The target is a DUF4166 domain-containing protein from Lysobacter.

Target sequence, possibly a single domain: MDRILSITLFQRLLGAEFFHLAPAIKELHGRHGDFRHAGVASVRRGRGPLKALLARIAGLPPTMEDAPIEVRFNSTADGEVWRRRFGTAAMQSRLRAGDGLLVERLGPCTFGIRLVRIGKELAWTVERARLFGIMQLPATLFDGVRCRESEDEAGRYRFFVEARLPVIGLLIRYEGWLQPADAVTAG

Starting minibinder: ELSREEKKKIAKSYIKVAKEYVKKNPGGDPSNRLAQLALLAAAIVVAEGDEELIKELLEDFLN

The predicted pose of the binder on its target:
């Protein structure tokens, strides 16, 4: 049984669509076990006093260029654990499949996410969100959230996240790249 | 269709939960702050562009 290779969570959710994704995306989402990717992210915050207040309340990072990031993954047959580090902040999420969606639990938040292939790129579309397991958030809250994975001309995995809130507009945009960082590392 | 008073009640319930969450988690790691943002954003969504209500909700949250 342990010699039978299981497909990854993302391969399971995407089926045949997975194999049409860009190579860097397939590499990241096709790995099993414990592994690490590292790179940089740049952040651009929306302007204006209301957005600044919301960003301060939420502890969103300031506008910055090429800040270090790291993501440690544990990928098993049951799902994945992602441990993201960005500056001094660390966040852990648990990912599994449910009802054809990627279900991500991040602290008190649970997101139901539809994965969609667009060309060679992968989009994450939040379809629903609950807090504390029971409090359903309005469905239109996420209409302005775009999350996309791609591959750049250097062959690196790239991510792009943009959150626009209804009425308010752009709150934060954050993007960057990751590459494998666990080879021949001392730990 | 929800009346303005019904929208206000629902939006204030989100603000109440957000304020109670801050009291329970004063240091706040990033995932807890995400929950607060989500509750504030939900209140704004329910307000449907009513700028005066949105100002009232934010003042309530900060007090």
């Amino acid at each position: 049984m342990d010699r039978i290779l299981s497909i990854t969570l993302f391969q399971r959710l995407l089926g045949a669509e997975f194999f049409h994704l860009a190579p860097a995306i397939k590499e990241l989402h096709g790995r099993h076990g414990d592994f690490r990717h590292a790179g940089v992210a740049s952040v651009r915050r929306g302007r204006g006093p209301l957005k600044a207040l919301l960003a301060r309340i939420a502890g969103l990072p300031p506008t910055m260029e090429d800040a270090p990031i790291e993501v440690r993954f544990n990928s098993t047959a049951d799902g994945e654990v992602w441990r993201r580090r960005f500056g001094t902040a660390a966040m852990q999420s648990r990912l599994r499949a449910g009802d054809g969606l990627l279900v991500e639990r991040l602290g008190p938040c649970t997101f139901g996410i539809r994965l969609v292939r667009i060309g060679k790129e992968l989009a994450w579309t939040v379809e629903r969100a609950r807090l504390f397991g029971i409090m359903q958030l309005p469905a239109t809250l996420f209409d302005g959230v775009r999350c996309r994975e791609s591959e750049d001309e250097a062959g690196r995995y790239r991510f792009f996240v943009e959150a626009r809130l209804p009425v308010i507009g752009l709150l934060i945009r954050y993007e960057g790249w990751l590459q494998p960082a666990d080879a021949v590392t001392a730990g | 269709e929800l009346s303005r008073e019904e929208k206000k009640k629902i939006a204030k319930s989100y603000i109440k939960v957000a304020k109670e969450y801050v009291k329970k988690n004063p240091g706040g790691d990033p995932s807890n702050r995400l929950a607060q943002l989500a509750l504030l954003a939900a209140a704004i969504v329910v307000a449907e562009g009513d700028e005066e209500l949105i100002k009232e909700l934010l003042e309530d949250f900060l007090n």

All structures and binding outcomes here are computed predictions, with no measurements behind them.

The first mutant changes R to A at position 33, in the binder's second helix, where the arginine rests against target A58 and G59. The modelled interface deteriorates relative to the starting design. The mutant cannot be placed reliably on the target, so the reason is a guess: alanine may be too short to cover that patch.

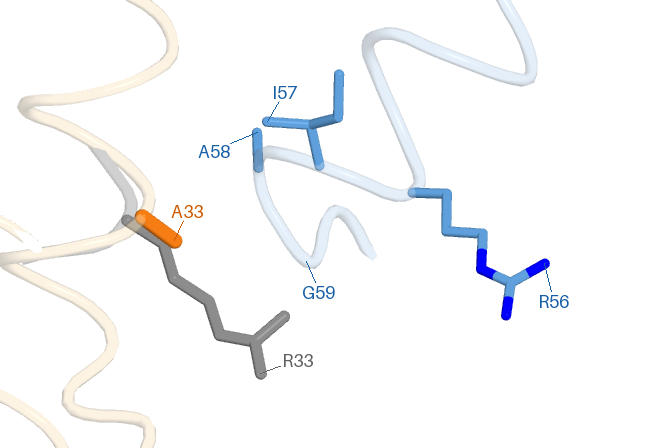
R to A at position 33, overlaid on the earlier pose beside target I57, A58 and G59, with the old side chain gray, the new one orange and target residues blue. Dashes in these pictures mark polar contacts in a single prediction; some don't hold up in repeat predictions, and the text doesn't count them.

Back on the starting design, P to M at position 30 is paired with A to I at position 35. The proline contacts target A89 and M91, while the alanine grazes target P108, C109 and L131. Together they are expected to hurt, and no dependable binding pose emerges. Either larger side chain could crowd this end of helix 2.

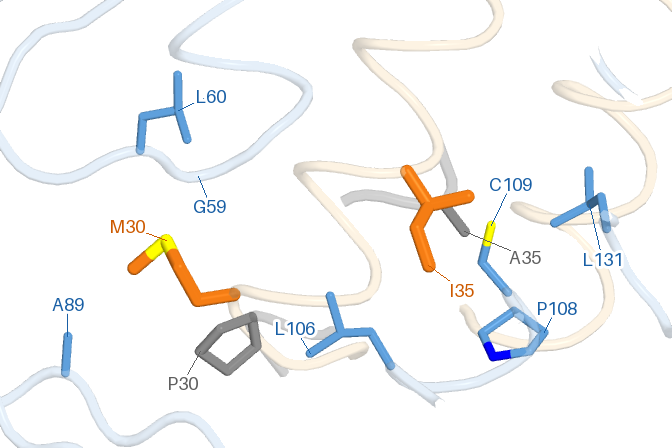
P to M at position 30 and A to I at position 35, near target A89, P108, C109 and L131.

Next comes L to E at position 40, replacing a leucine that lies against target I57. The modelled interface deteriorates, and the binder's placement is uncertain. Putting a carboxylate against a hydrocarbon side chain probably costs it water without supplying a polar partner.

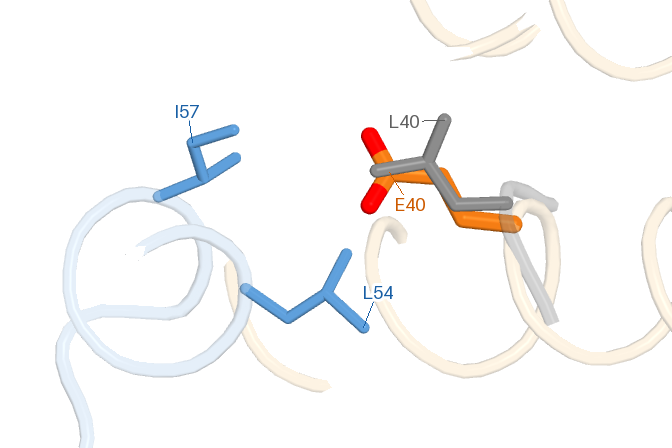
L to E at position 40, with target L54 and I57.

V to A at position 45 comes with L to Q at position 58. The valine touches target P138, L141 and P166, and the leucine, in helix 3, touches target L50. This pair is expected to hurt. There is no trustworthy pose to inspect; both substitutions reduce hydrophobic surface, but their effects cannot be separated.

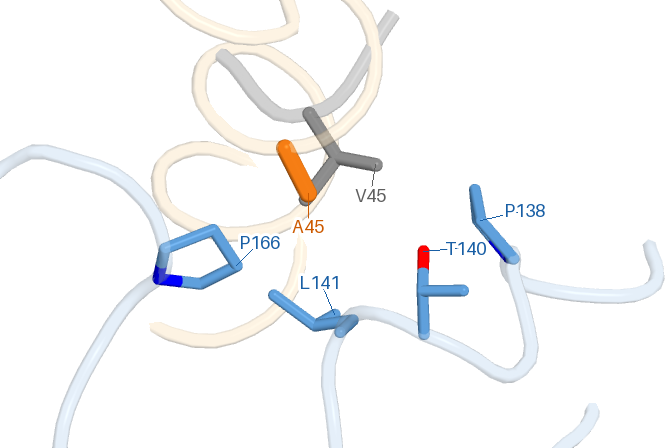
V to A at position 45, with target P138, L141 and P166.

Another mutant combines Y to L at position 14 with I to M at position 44. The tyrosine in helix 1 meets target M135 and P138, and the isoleucine meets target I168. The modelled interface deteriorates, leaving no clear binding arrangement. Losing the broad ring or introducing a more flexible side chain could be responsible.

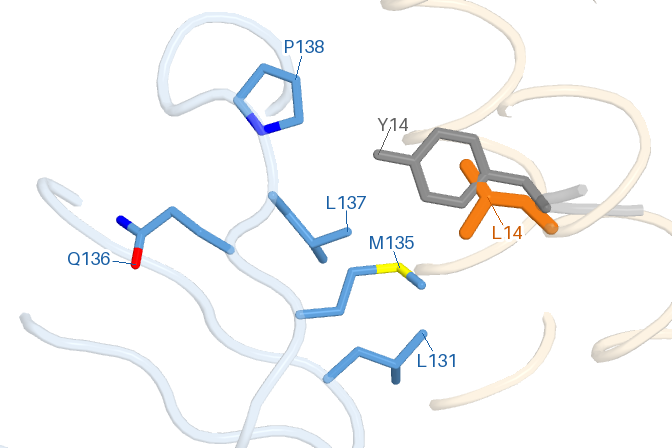
Y to L at position 14, near target M135 and P138.

Still on the starting design, V to I at position 17 accompanies L to A at position 57. The valine sits against target M135, while the leucine has no consistent target contact. The modelled interface improves, making this the best design so far. Binder I17 keeps the M135 contact and binder V45 gains target T140, although binder Y14, S31 and A41 lose target M135, L106 and L165, respectively. This suggests a small shift in seating, but the contacts do not show which substitution helps.

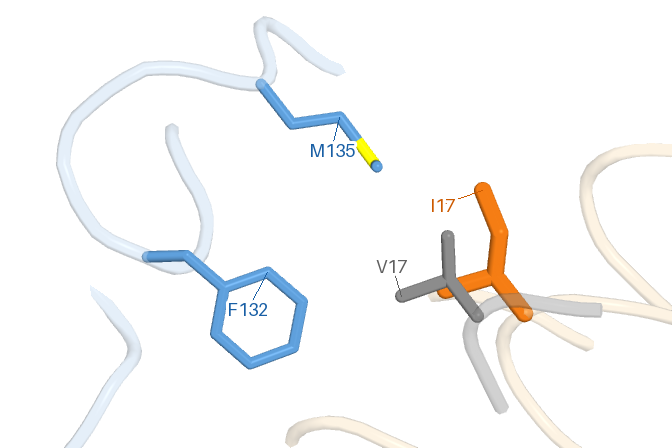
V to I at position 17, with target F132 and M135.

With both substitutions carried forward, the following mutant makes L to I at position 58, where the leucine contacts target L50. It is expected to hurt badly, and the pose becomes unreliable. The two residues are equal in size, so shape is the likely issue: isoleucine branches next to the backbone and suits a helix less well.

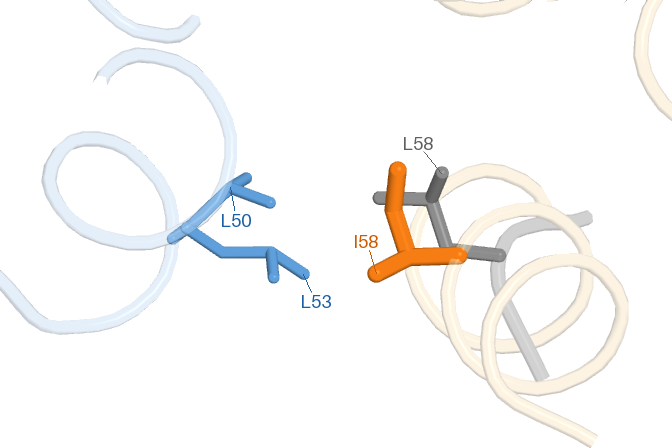
L to I at position 58, with target L50 and L53.

S to A at position 31 is combined with A to L at position 35. The serine only brushes the target stretch from L106 to C109, and the alanine lightly touches target P108, C109 and L131. The modelled interface deteriorates sharply, with no credible placement. There may be too little room for leucine beside this target loop, or the serine hydroxyl may matter.

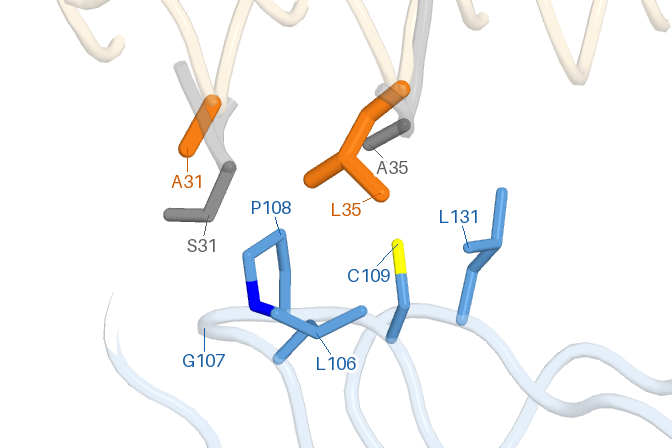
S to A at position 31 and A to L at position 35, overlaid on the earlier pose near target L106, P108, C109 and L131.

Then come P to D at position 30 and L to Y at position 39, replacing residues that contact target M91 and L131, respectively. The combination is expected to hurt considerably. No pose is firm enough to read contacts from, though both substitutions bring polar groups toward nonpolar partners, a plausible penalty.

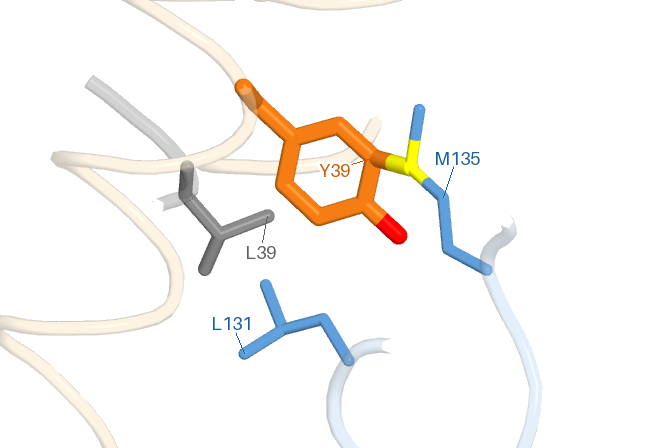
L to Y at position 39, with target L131 and M135.

Two neighbours change together, I to M at position 44 and V to L at position 45. In the best design so far, the isoleucine touches target L165 and the valine touches target T140, L141 and P166. A large deterioration of the modelled interface follows, and the docking is unresolved. Both replacements remain hydrophobic, which points tentatively to a problem of shape or bulk.

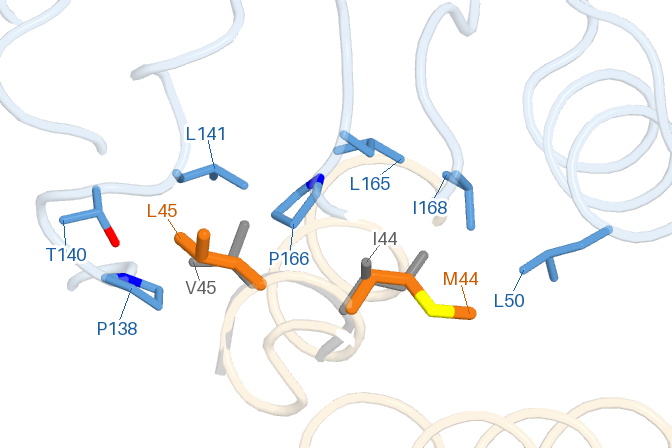
I to M at position 44 and V to L at position 45, overlaid on the earlier pose near target T140, L141, L165 and P166.

A to L at position 38 alters the middle of helix 2, where the alanine only just reaches target L137 and L141. The substitution is expected to help and is kept. The leucine nestles against target C109, F111, L137 and F142, apparently filling a hydrophobic hollow that a methyl group leaves mostly empty. Elsewhere, binder S31 takes over the contact with target L106 from binder L34, and binder V45 loses target T140.

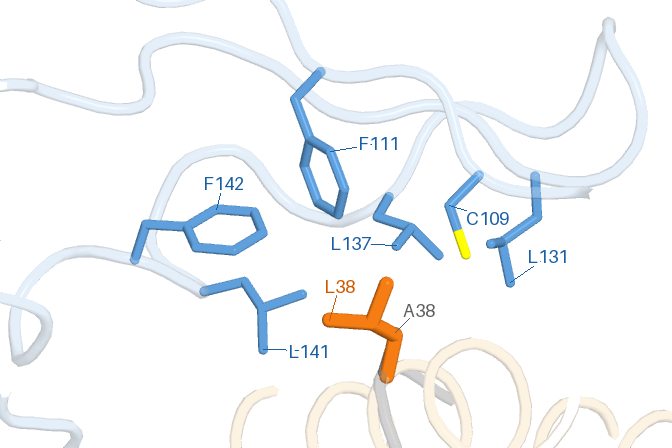
A to L at position 38, among target C109, F111, L137, L141 and F142.

On that background, L to F at position 40 is joined by E to K at position 51. The leucine lies against target L54 and I57, and the glutamate makes no lasting target contact. The modelled interface deteriorates. Phenylalanine keeps the same partners and lysine gains none, so the contacts leave this unexplained. Ring shape or the charge reversal could be at fault.

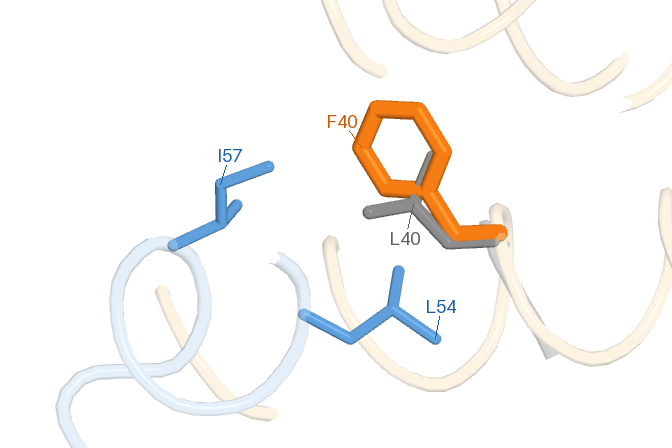
L to F at position 40, with target L54 and I57.

The next mutant has R to S at position 33 and V to L at position 46. The arginine contacts target A58, whereas the valine has no regular partner on the target. These substitutions are expected to hurt severely, and the binder finds no convincing pose. As with alanine earlier, shortening residue 33 may remove useful packing, though position 46 could contribute.

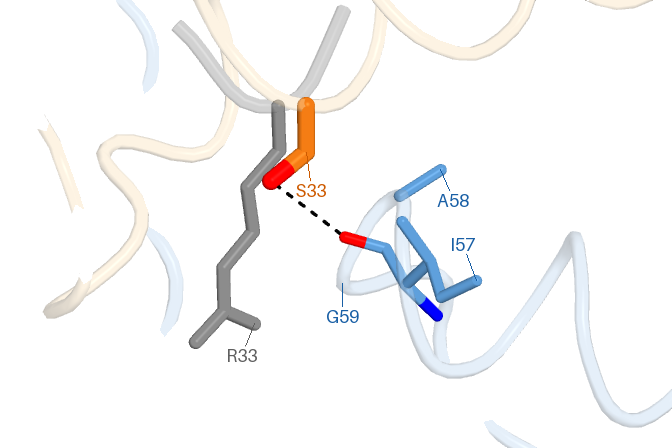
R to S at position 33, with target I57, A58 and G59.

L to A at position 37 replaces a side chain touching target A58 and L171. The modelled interface deteriorates. Alanine retains A58 but loses L171, and a new contact between binder I44 and target L50 apparently does not compensate. Leucine's reach seems to matter here.

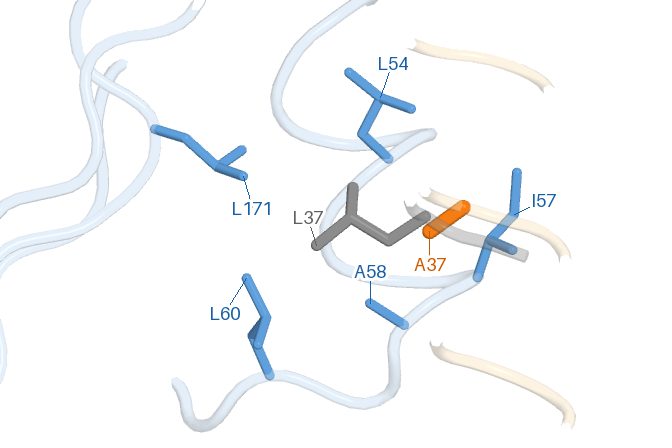
L to A at position 37, near target A58, L60 and L171.

S to L at position 31 changes a small residue now resting on target L106. This is expected to hurt a great deal, and the resulting placement is unreliable. Despite the hydrophobic partner, the helix may pass too close to the target loop to accommodate leucine.

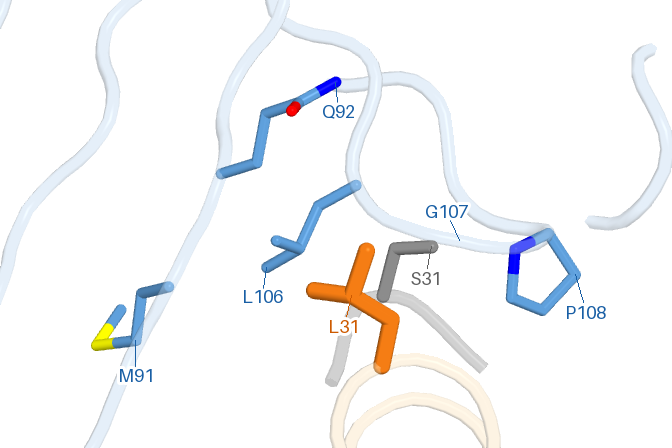
S to L at position 31, near target M91, L106, G107 and P108.

A to V at position 41 enlarges a residue that contacts target L165. The modelled interface improves, and valine joins the best design so far. It keeps L165 and also reaches target I168, probably filling a small nonpolar gap. Binder L37 and L39 gain target L54 and F132, respectively, while binder P30 and A42 lose target M91 and P138.

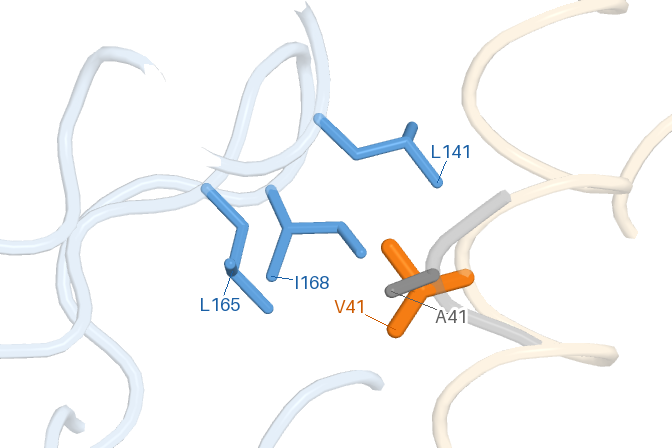
A to V at position 41, with target L141, L165 and I168.

With binder V41 in place, L to A at position 37 is tried again, the leucine now touching target L54, A58 and L171. Here the modelled interface deteriorates steeply. Alanine holds only A58, although binder L34 picks up target L106 and binder V41 picks up target L141. The penalty may be larger because the leucine does more packing in this background.

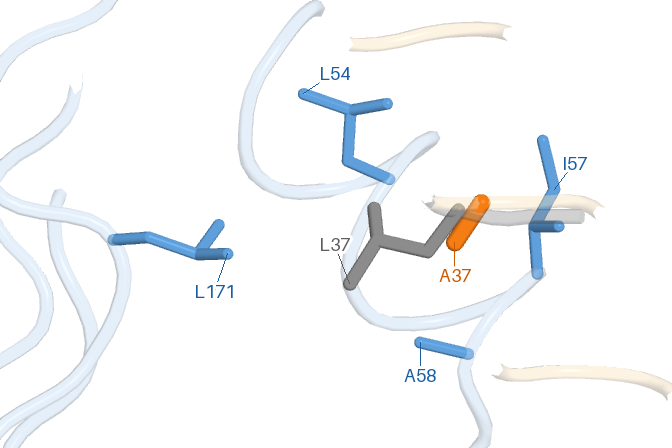
L to A at position 37 in the V41 binder, with target L54, A58 and L171.

Q to V at position 36 is paired with V to S at position 45. The glutamine skims target I57, and the valine contacts target L141 and P166. The pair is expected to help greatly, and both substitutions are kept. Binder V36 still only skims I57, while binder S45 keeps P166 and loses L141. These contacts do not explain the gain, and neither substitution can be credited alone.

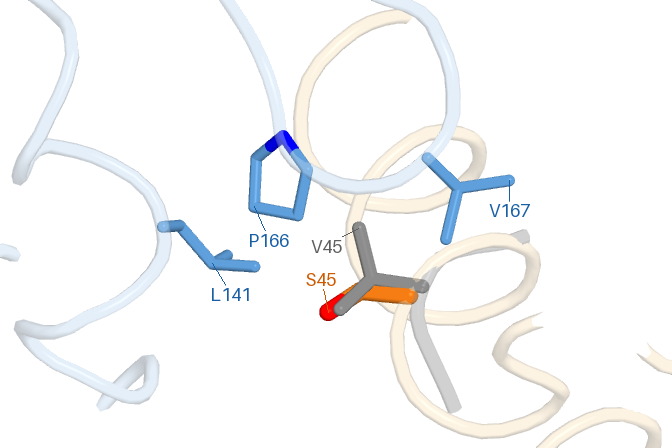
V to S at position 45, with target L141, P166 and V167.

That mutant is the best design overall, with a confidently modelled interface that is much improved over the start. It carries V to I at position 17, Q to V at position 36, A to L at position 38, A to V at position 41, V to S at position 45 and L to A at position 57.

Final sequence: ELSREEKKKIAKSYIKIAKEYVKKNPGGDPSNRLAVLLLLVAAISVAEGDEELIKEALEDFLN

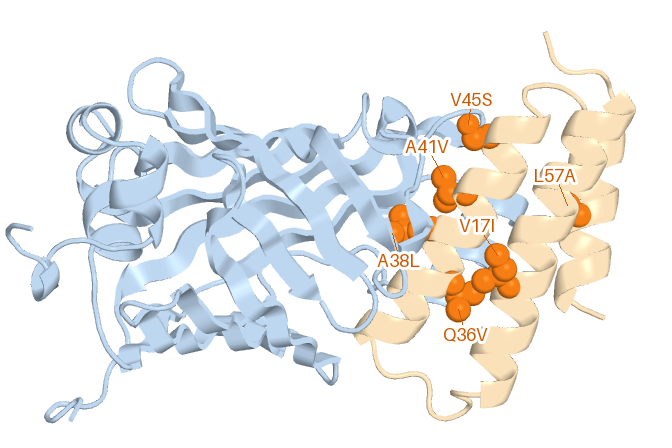
The whole final complex, with the target pale blue, the binder pale orange and side chains that differ from the start as orange spheres.

For this target, the predictions favor a hydrophobic face on binder helix 2, with side chains sized to each site. The clearest support is for leucine at 37, reaching target L54, A58 and L171; leucine at 38, against target F111, L137 and F142; and valine at 41, against target L165 and I168. Binder L34, L39, L40 and I44 extend that face, and the long R33 covers target A58 and G59. On the flanks, binder Y14, I17 and Y21 cover target P108, F132 and M135 between them, while binder F61 and L62 meet target I57 and L53.

The predictions also favor keeping binder positions 31 and 35 small beside the target loop around P108, although the evidence for 35 comes only from paired substitutions. Serine is accommodated at 45, at least alongside valine at 36. The changes to avoid in the binder are shortening R33 or L37, putting a negative charge at 40, adding bulk at 31 and replacing L58, even with a residue as similar as isoleucine.